Q: What are the target and the starting nanobody?

A: The target is an OsmC family protein from Ligilactobacillus: MEDSFTKKLSEFDGFTNKKQVSVLYLVIIYSGGKIMSKYVVSSSLRNIGYQVGTQAGVHRFLIDEPVNLRGTDAGPNPVQYLLGAVNGCLAITAESVAKRQKLTLDKFDVRSVGNIARFEDGSSAVDHIKVTITFKADIEGQAKEDFLAETLKKCTVHKTLAPGVKFEFDFIQED

The starting nanobody is: EVQLVESGGGVVQPGGSLRLSCVASRIIYGLILMAWYRQTPGNQRDWLATISNSGSTSYADSVKGRFTVSRDNAKNTVYLQMNSLRPEDTALYYCRDRVNDYWGQGTLVTVSS

Computed backbone of the complex, before any changes:
């Protein structure tokens, strides 16, 4: 369910068939040269501690808290899902960029550490995410620099969070 | 709207050294990947070096061993130390924020006797 898929559907003849997108409620709204897409996620608090049942399309998963925070430890907590979204977006974007640049990406592992800042009003936020990317590909020099820069530039989740969260990136290339 | 301002260019004799600075202001995100480029008249900008905000560096073959990129995150500043300068290094030097696609205005380096 990628933006390029949505774009090709808009080129498909008369696009009266655009409502036949298979699984997602994708609405193509042309506004100022942008193609708009929409994702829906629903969550419900369960009657078991802090367990939250969540559904995204046909996918179901559980959000919880650890026992020391009075949860049941039956799933990752919200901050861990946020970091997972960062990692997943980076990895998926890297594969997409590699394909466009005709590179074979043999390994792309992402590890994120998020720091929680606590404020005087009792609120908190993830204010810093340190990301370590370990990758294996037969690239060096300008090609490597372009691949890494494009990956960071095109990662939707990173771009979304960057105005409010400080990111630090460490890149480790394996032979 | 990040602003990047290069400085430290000037005229130097072959074999000499210069240190360029690139100061960033109005930073919205972080200066995650910063790079130096140079451009001679009639040519495209050539990549020289890149530095991440963790300090990871890479260099073009043409400048390896002669140029060193570094940064001071507290000052939002990236440096290019250029040693053993040659007439071929004469160019307009730019810094670039690779993630956000911002360029500085450039600083001129002239290597001549």
């Amino acid at each position: 369910m990628e933006d390029s898929f949505t774009k090709k559907l808009s080129e498909f003849d008369g696009f009266t068939n655009k409502k036949q997108v298979s699984v997602l409620y994708l609405v193509i709204i042309y506004s100022g040269g942008k193609i708009m897409s929409k994702y829906v996620v629903s969550s419900s608090l369960r009657n078991i501690g802090y367990q939250v049942g969540t559904q995204a399309g046909v996918h179901r998963f559980l959000i919880d808290e650890p026992v020391n925070l009075r949860g049941t430890d039956a799933g990752p907590n919200p901050v861990q899902y946020l970091l997972g979204a960062v990692n997943g977006c980076l990895a998926i974007t890297a594969e997409s960029v590699a394909k466009r640049q005709k590179l074979t990406l043999d390994k792309f592992d992402v590890r994120s550490v998020g720091n929680i800042a606590r404020f005087e009003d009792g609120s908190s936020a993830v204010d810093h995410i340190k990301v370590t990317i370990t990758f294996k590909a037969d690239i060096e020099g300008q090609a490597k620099e372009d691949f890494l820069a494009e990956t960071l530039k095109k990662c939707t989740v990173h771009k979304t969070l960057a105005p409010g969260v400080k990111f630090e990136f460490d890149f480790i290339q394996e032979d | 709207e990040v602003q990047l301002v290069e400085s430290g260019g000037g005229v130097v004799q072959p074999g000499g050294s210069l240190r360029l600075s690139c100061v960033a202001s109005r930073i919205i995100y972080g200066l995650i990947l910063m790079a130096w480029y140079r451009q001679t008249p009639g040519n495209q900008r050539d990549w020289l070096a890149t530095i991440s905000n963790s300090g990871s560096t890479s260099y073009a073959d043409s400048v390896k061993g002669r140029f060193t990129v570094s940064r001071d995150n507290a000052k939002n500043t990236v440096y290019l130390q250029m040693n053993s300068l040659r007439p071929e290094d004469t160019a307009l030097y730019y810094c670039r924020d690779r993630v956000n696609d911002y360029w500085g205005q450039g600083t001129l380096v002239t290597v001549s006797s």

Q: Where do they meet?

A: The nanobody covers a target helix bearing Glu145, Leu148 and Leu152, and a strand running from Phe167 to Phe171. Numbering is sequential along each chain; residues above 140 are the target's, and the rest are the binder's. All structures and binding outcomes here are computed predictions, not measurements.

Q: What does R98K do in CDR3?

A: It ranks about level with the start, which remains the baseline. Lysine keeps arginine's positive charge, its salt bridge to the target's Asp146 and its packing on Ala149.

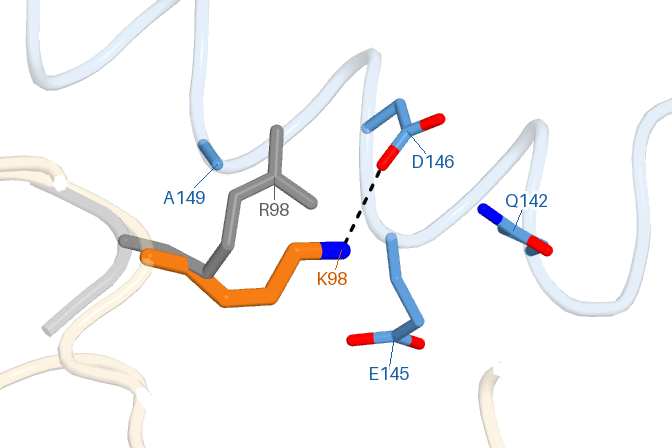
R98K is shown near Asp146 and Ala149, with the old side chain gray, the new one orange and target residues blue. The close-ups each come from a single predicted structure, whose polar contacts are dashed; only those that persist from model to model count as bonds in the text.

Q: And I28L in CDR1 with N53R in CDR2?

A: The pair ranks far lower, with no reliable pose. Ile28 only grazes the target's Ala162, whereas Asn53 hydrogen-bonds to the backbone of Phe167 and Phe169. That makes N53R the likelier cause, though this trial cannot separate them.

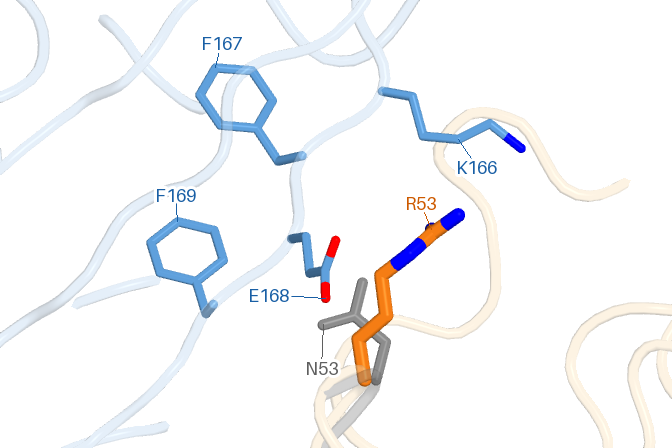
N53R is overlaid on the earlier pose beside Phe167, Glu168 and Phe169.

Q: What about L33I in CDR1 with S52G in CDR2?

A: These rank much lower, and the docking becomes uncertain. In the baseline, Leu33 rests on Leu148, Ala149 and Leu152, and Ser52 on Phe171. Isoleucine branches nearer the backbone and glycine has no side chain, so either could spoil the fit.

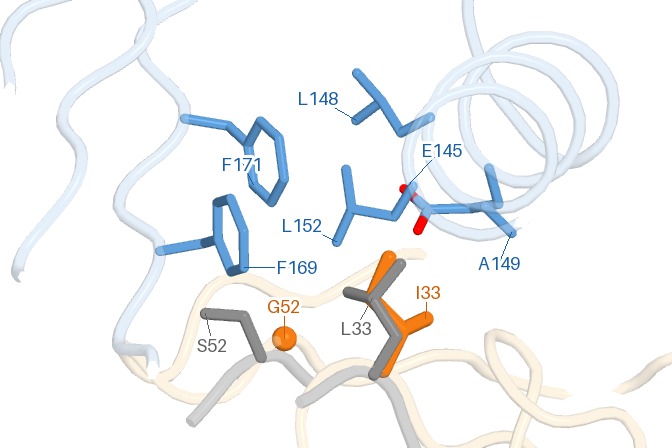
L33I and S52G are shown with Leu148, Ala149, Leu152 and Phe171.

Q: How do Y29F and I32N fare in CDR1?

A: They rank far lower, without a dependable pose. Tyr29 lies against Ala162 and Pro163, and Ile32 against Phe169. Putting polar asparagine beside that aromatic ring is a plausible cost, but neither mutation is isolated.

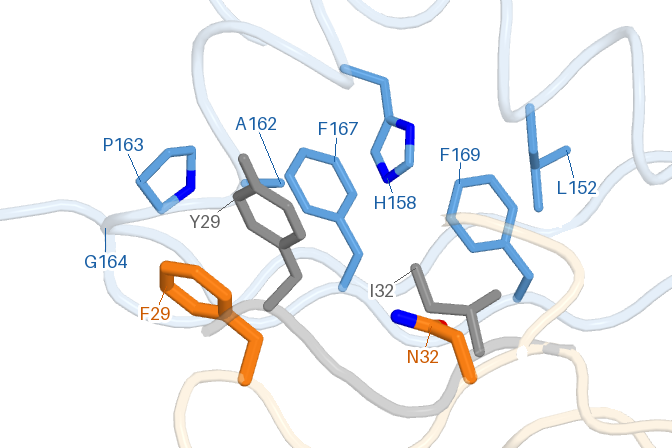
Y29F and I32N are overlaid on the earlier pose near Ala162, Pro163 and Phe169.

Q: What happens with N53R alone?

A: It also ranks far lower, so this mutation is enough to unsettle the pose. Asparagine's short amide suits the target strand's backbone; long, charged arginine probably cannot reproduce those hydrogen bonds, even with acidic Glu168 nearby.

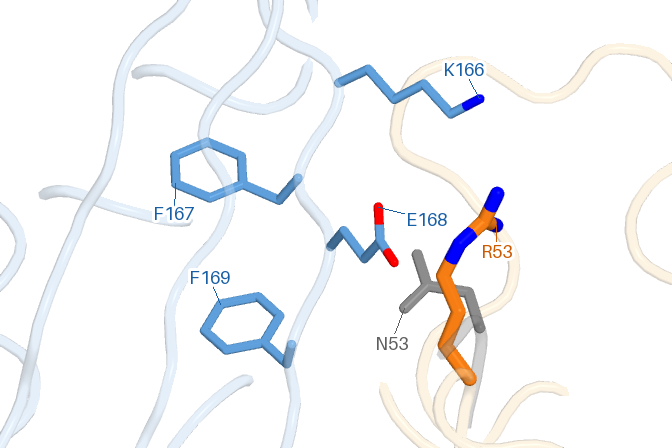
N53R is shown beside Phe167, Glu168 and Phe169.

Q: And S56L in CDR2 with V99F in CDR3?

A: The design ranks much lower and has no trustworthy placement. Ser56 brushes Asp170 and Phe171, while Val99 sits on Leu152. Both replacements are bulkier, so crowding at either position is possible.

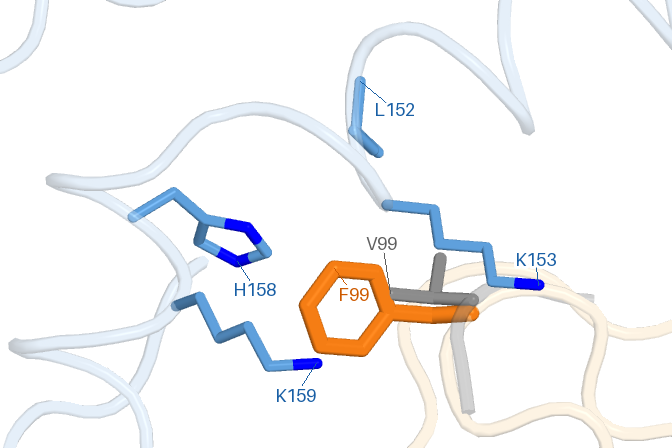
V99F is overlaid on the earlier pose near Leu152, Lys153 and His158.

Q: What about T50N and S56V in CDR2?

A: Together they rank far lower, again with an unresolved pose. Thr50 hydrogen-bonds to Glu145, and asparagine may miss that geometry. Valine also removes Ser56's hydroxyl near Asp170, so the cause stays open.

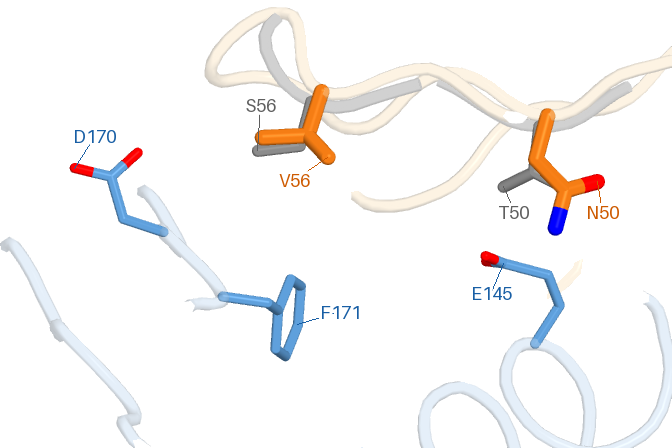
T50N and S56V are shown with Glu145, Asp170 and Phe171.

Q: What does Y29N do in CDR1?

A: It ranks about the same, so the start is still the baseline. Asparagine gives up tyrosine's contact with Pro163, stays against Ala162, and hydrogen-bonds to the backbone of Ala162 and Val165. The new bonds may offset the lost ring.

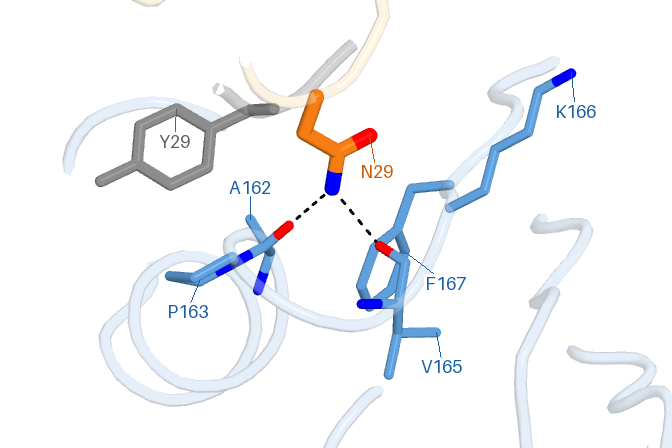
Y29N is shown beside Ala162, Pro163 and Val165.

Q: And S54G in CDR2?

A: This ranks higher and becomes the baseline. Ser54 touches Asp170 and hydrogen-bonds to Phe169's backbone; glycine loses the former contact and bonds to Phe169 backbone to backbone. Its flexibility may let the loop settle along the strand.

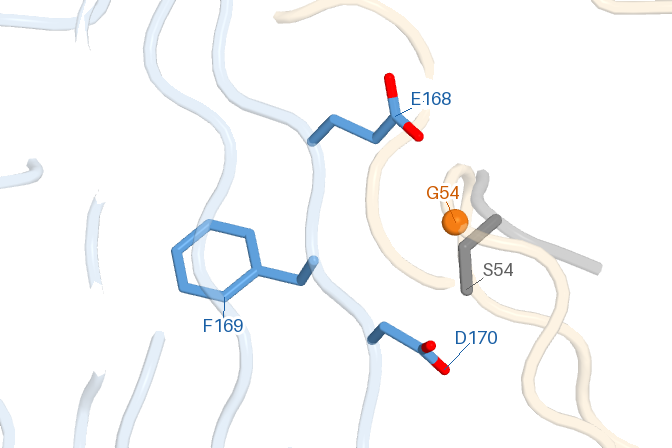
S54G is shown with Glu168, Phe169 and Asp170.

Q: How does S52F fare in CDR2?

A: It ranks lower and is dropped. Phenylalanine keeps the contact with Phe171 and reaches Leu148, but loses the hydrogen bond Ser52 now makes to Phe169's backbone. Extra hydrophobic contact apparently does not replace a small polar side chain here.

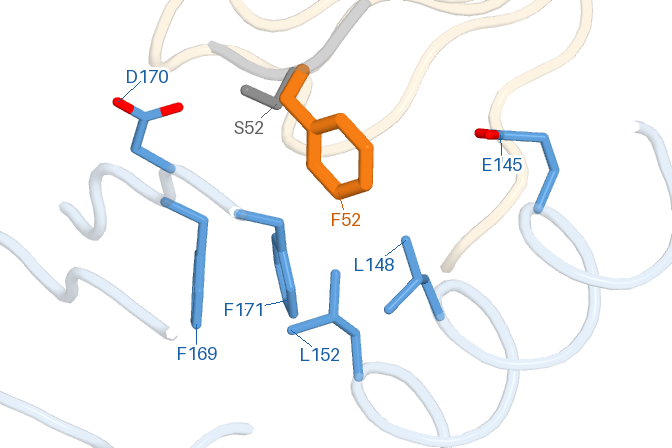
S52F is shown with Leu148, Phe169 and Phe171.

Q: What about A35G in CDR1?

A: The ranking is essentially unchanged, and the mutation is not kept. Ala35 only skims Glu145, and glycine makes no consistent target contact, so little is lost.

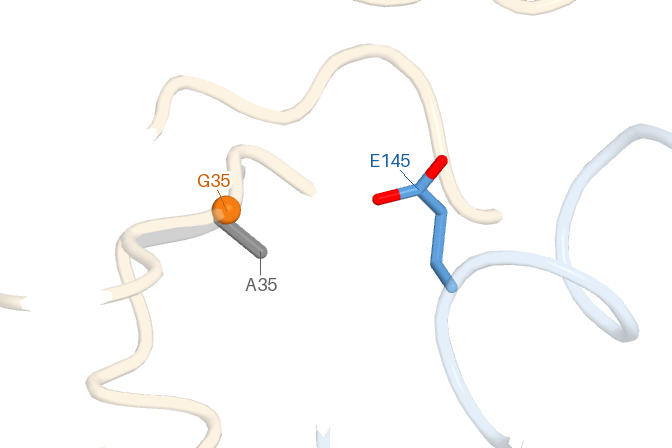
A35G is shown near Glu145.

Q: And I28T in CDR1 with R98S in CDR3?

A: The pair ranks higher, and both join S54G in the baseline. Thr28 makes no lasting target contact. Arg98, by now salt-bridged to Glu145 and Asp146, gives way to a serine that hydrogen-bonds to Glu145. The binder's Asp101 loses its salt bridge to Lys153, but Ile32 gains contact with Leu152, and Leu33 with Leu152 and Phe171. Closer hydrophobic packing may outweigh the lost charge pairs, though neither mutation can be credited alone.

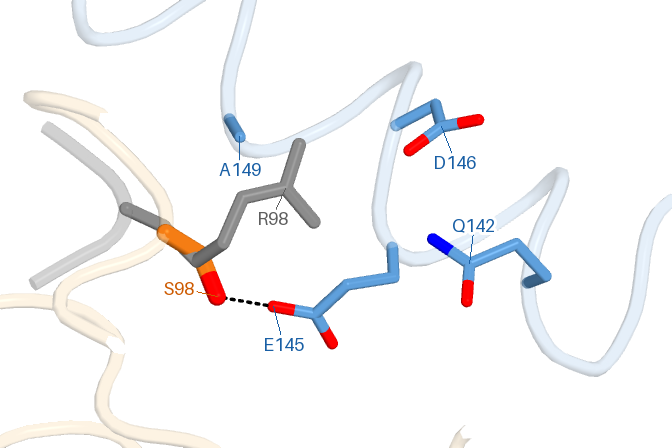
R98S is shown with Glu145, Asp146 and Ala149.

Q: What does I32L do in CDR1?

A: It ranks on a par with the baseline, and isoleucine stays. Both side chains lie against Leu152 and Phe169, suggesting that this hydrophobic patch accepts either shape.

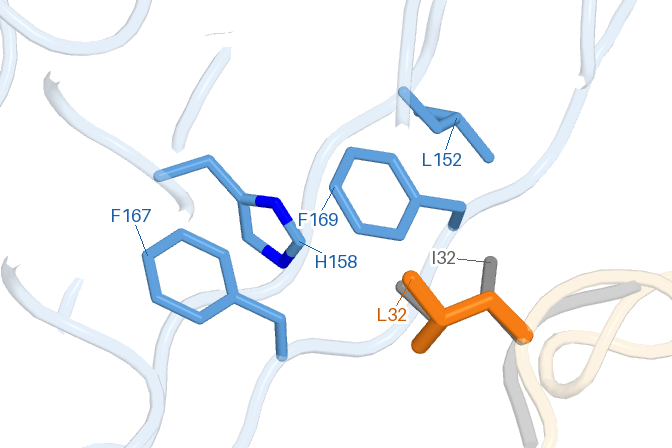
I32L is shown with Leu152 and Phe169.

Q: And V99M in CDR3?

A: It ranks about equally, so valine remains. Methionine keeps Leu152 and Lys153 and trades Ala149 for His158. Elsewhere, the binder's Arg96 gains a salt bridge to Asp146, while Tyr37 and Thr50 lose hydrogen bonds; these changes may cancel.

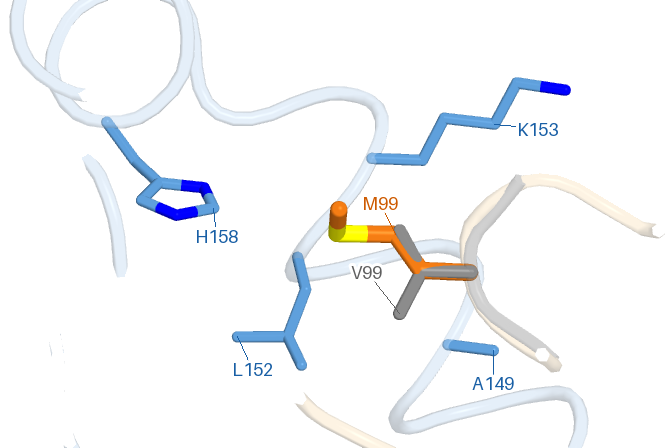
V99M is shown with Ala149, Leu152, Lys153 and His158.

Q: What does A35G do on the current baseline?

A: Here it ranks higher and is carried forward. Alanine has no regular target contact, and glycine only just reaches Glu145. However, the framework's Tyr37 switches its hydrogen bond from Gln142 to Glu145, and Leu33 trades Leu152 for Glu145. Removing the methyl may make room around that glutamate. Since A35G was neutral earlier, its benefit seems to depend on I28T, R98S or both.

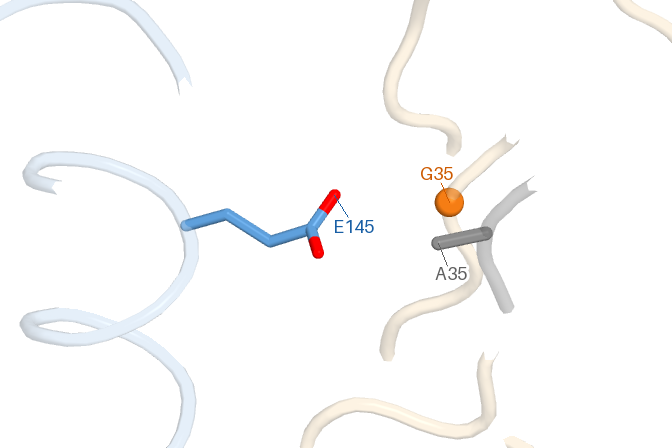
A35G is shown near Glu145.

Q: What about S58R in CDR2 with S98A in CDR3?

A: They rank lower and are not kept. Ser58 scarcely meets Lys144, whereas arginine lies against it and forms a salt bridge with Glu145. Ala98 lacks serine's hydrogen bond to Glu145, and Tyr37 loses its own. The salt bridge may not repay those losses, but the two mutations' effects cannot be separated.

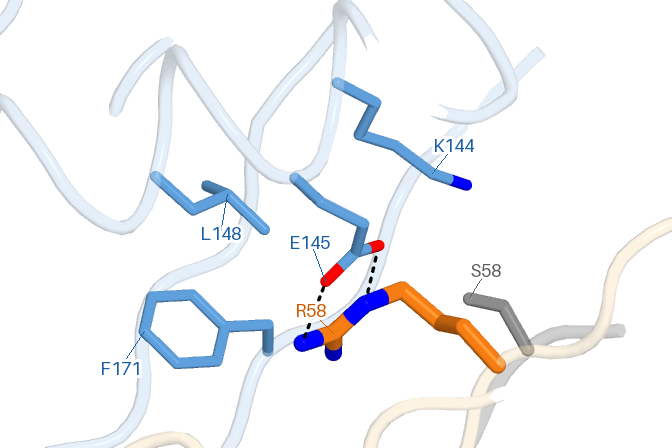
S58R is shown with Lys144 and Glu145.

Q: Which design is best overall?

A: The one carrying I28T, A35G, S54G and R98S. It ranks far higher than the start, with a confidently predicted interface: EVQLVESGGGVVQPGGSLRLSCVASRITYGLILMGWYRQTPGNQRDWLATISNGGSTSYADSVKGRFTVSRDNAKNTVYLQMNSLRPEDTALYYCRDSVNDYWGQGTLVTVSS

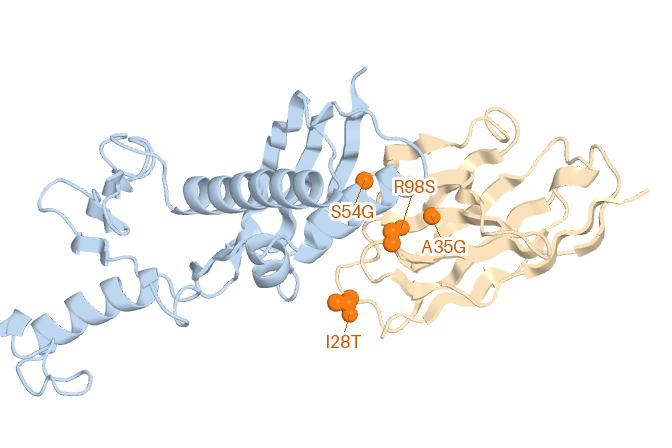
The final complex shows the target in pale blue and the binder in pale orange, with side chains that differ from the start as orange spheres.

Q: What does this target want from a binder?

A: The predictions favor polar partners around the target's Glu145: hydrogen bonds from the binder's Tyr37, Trp47, Thr50 and Ser98, and a salt bridge from Arg96, which also pairs with Asp146. In that setting, glycine is preferred at 35.

Along the target strand, they favor small CDR2 residues that can hydrogen-bond. Ser52, Asn53 and Gly54 engage the backbone at Phe167 or Phe169, while Ser52, Gly55 and Ser56 bond to Asp170.

Between these regions, they favor aliphatic side chains at binder positions 32, 33 and 99, covering the target's Leu148, Ala149, Leu152, Phe169 and Phe171. Leucine is tolerated at 32, methionine at 99 and asparagine at peripheral position 29.

The clearest things to avoid are arginine at 53 and phenylalanine at 52. Asparagine at 32, hydrophobic residues at 56 and phenylalanine at 99 are also suspect, though they appear only in paired mutations.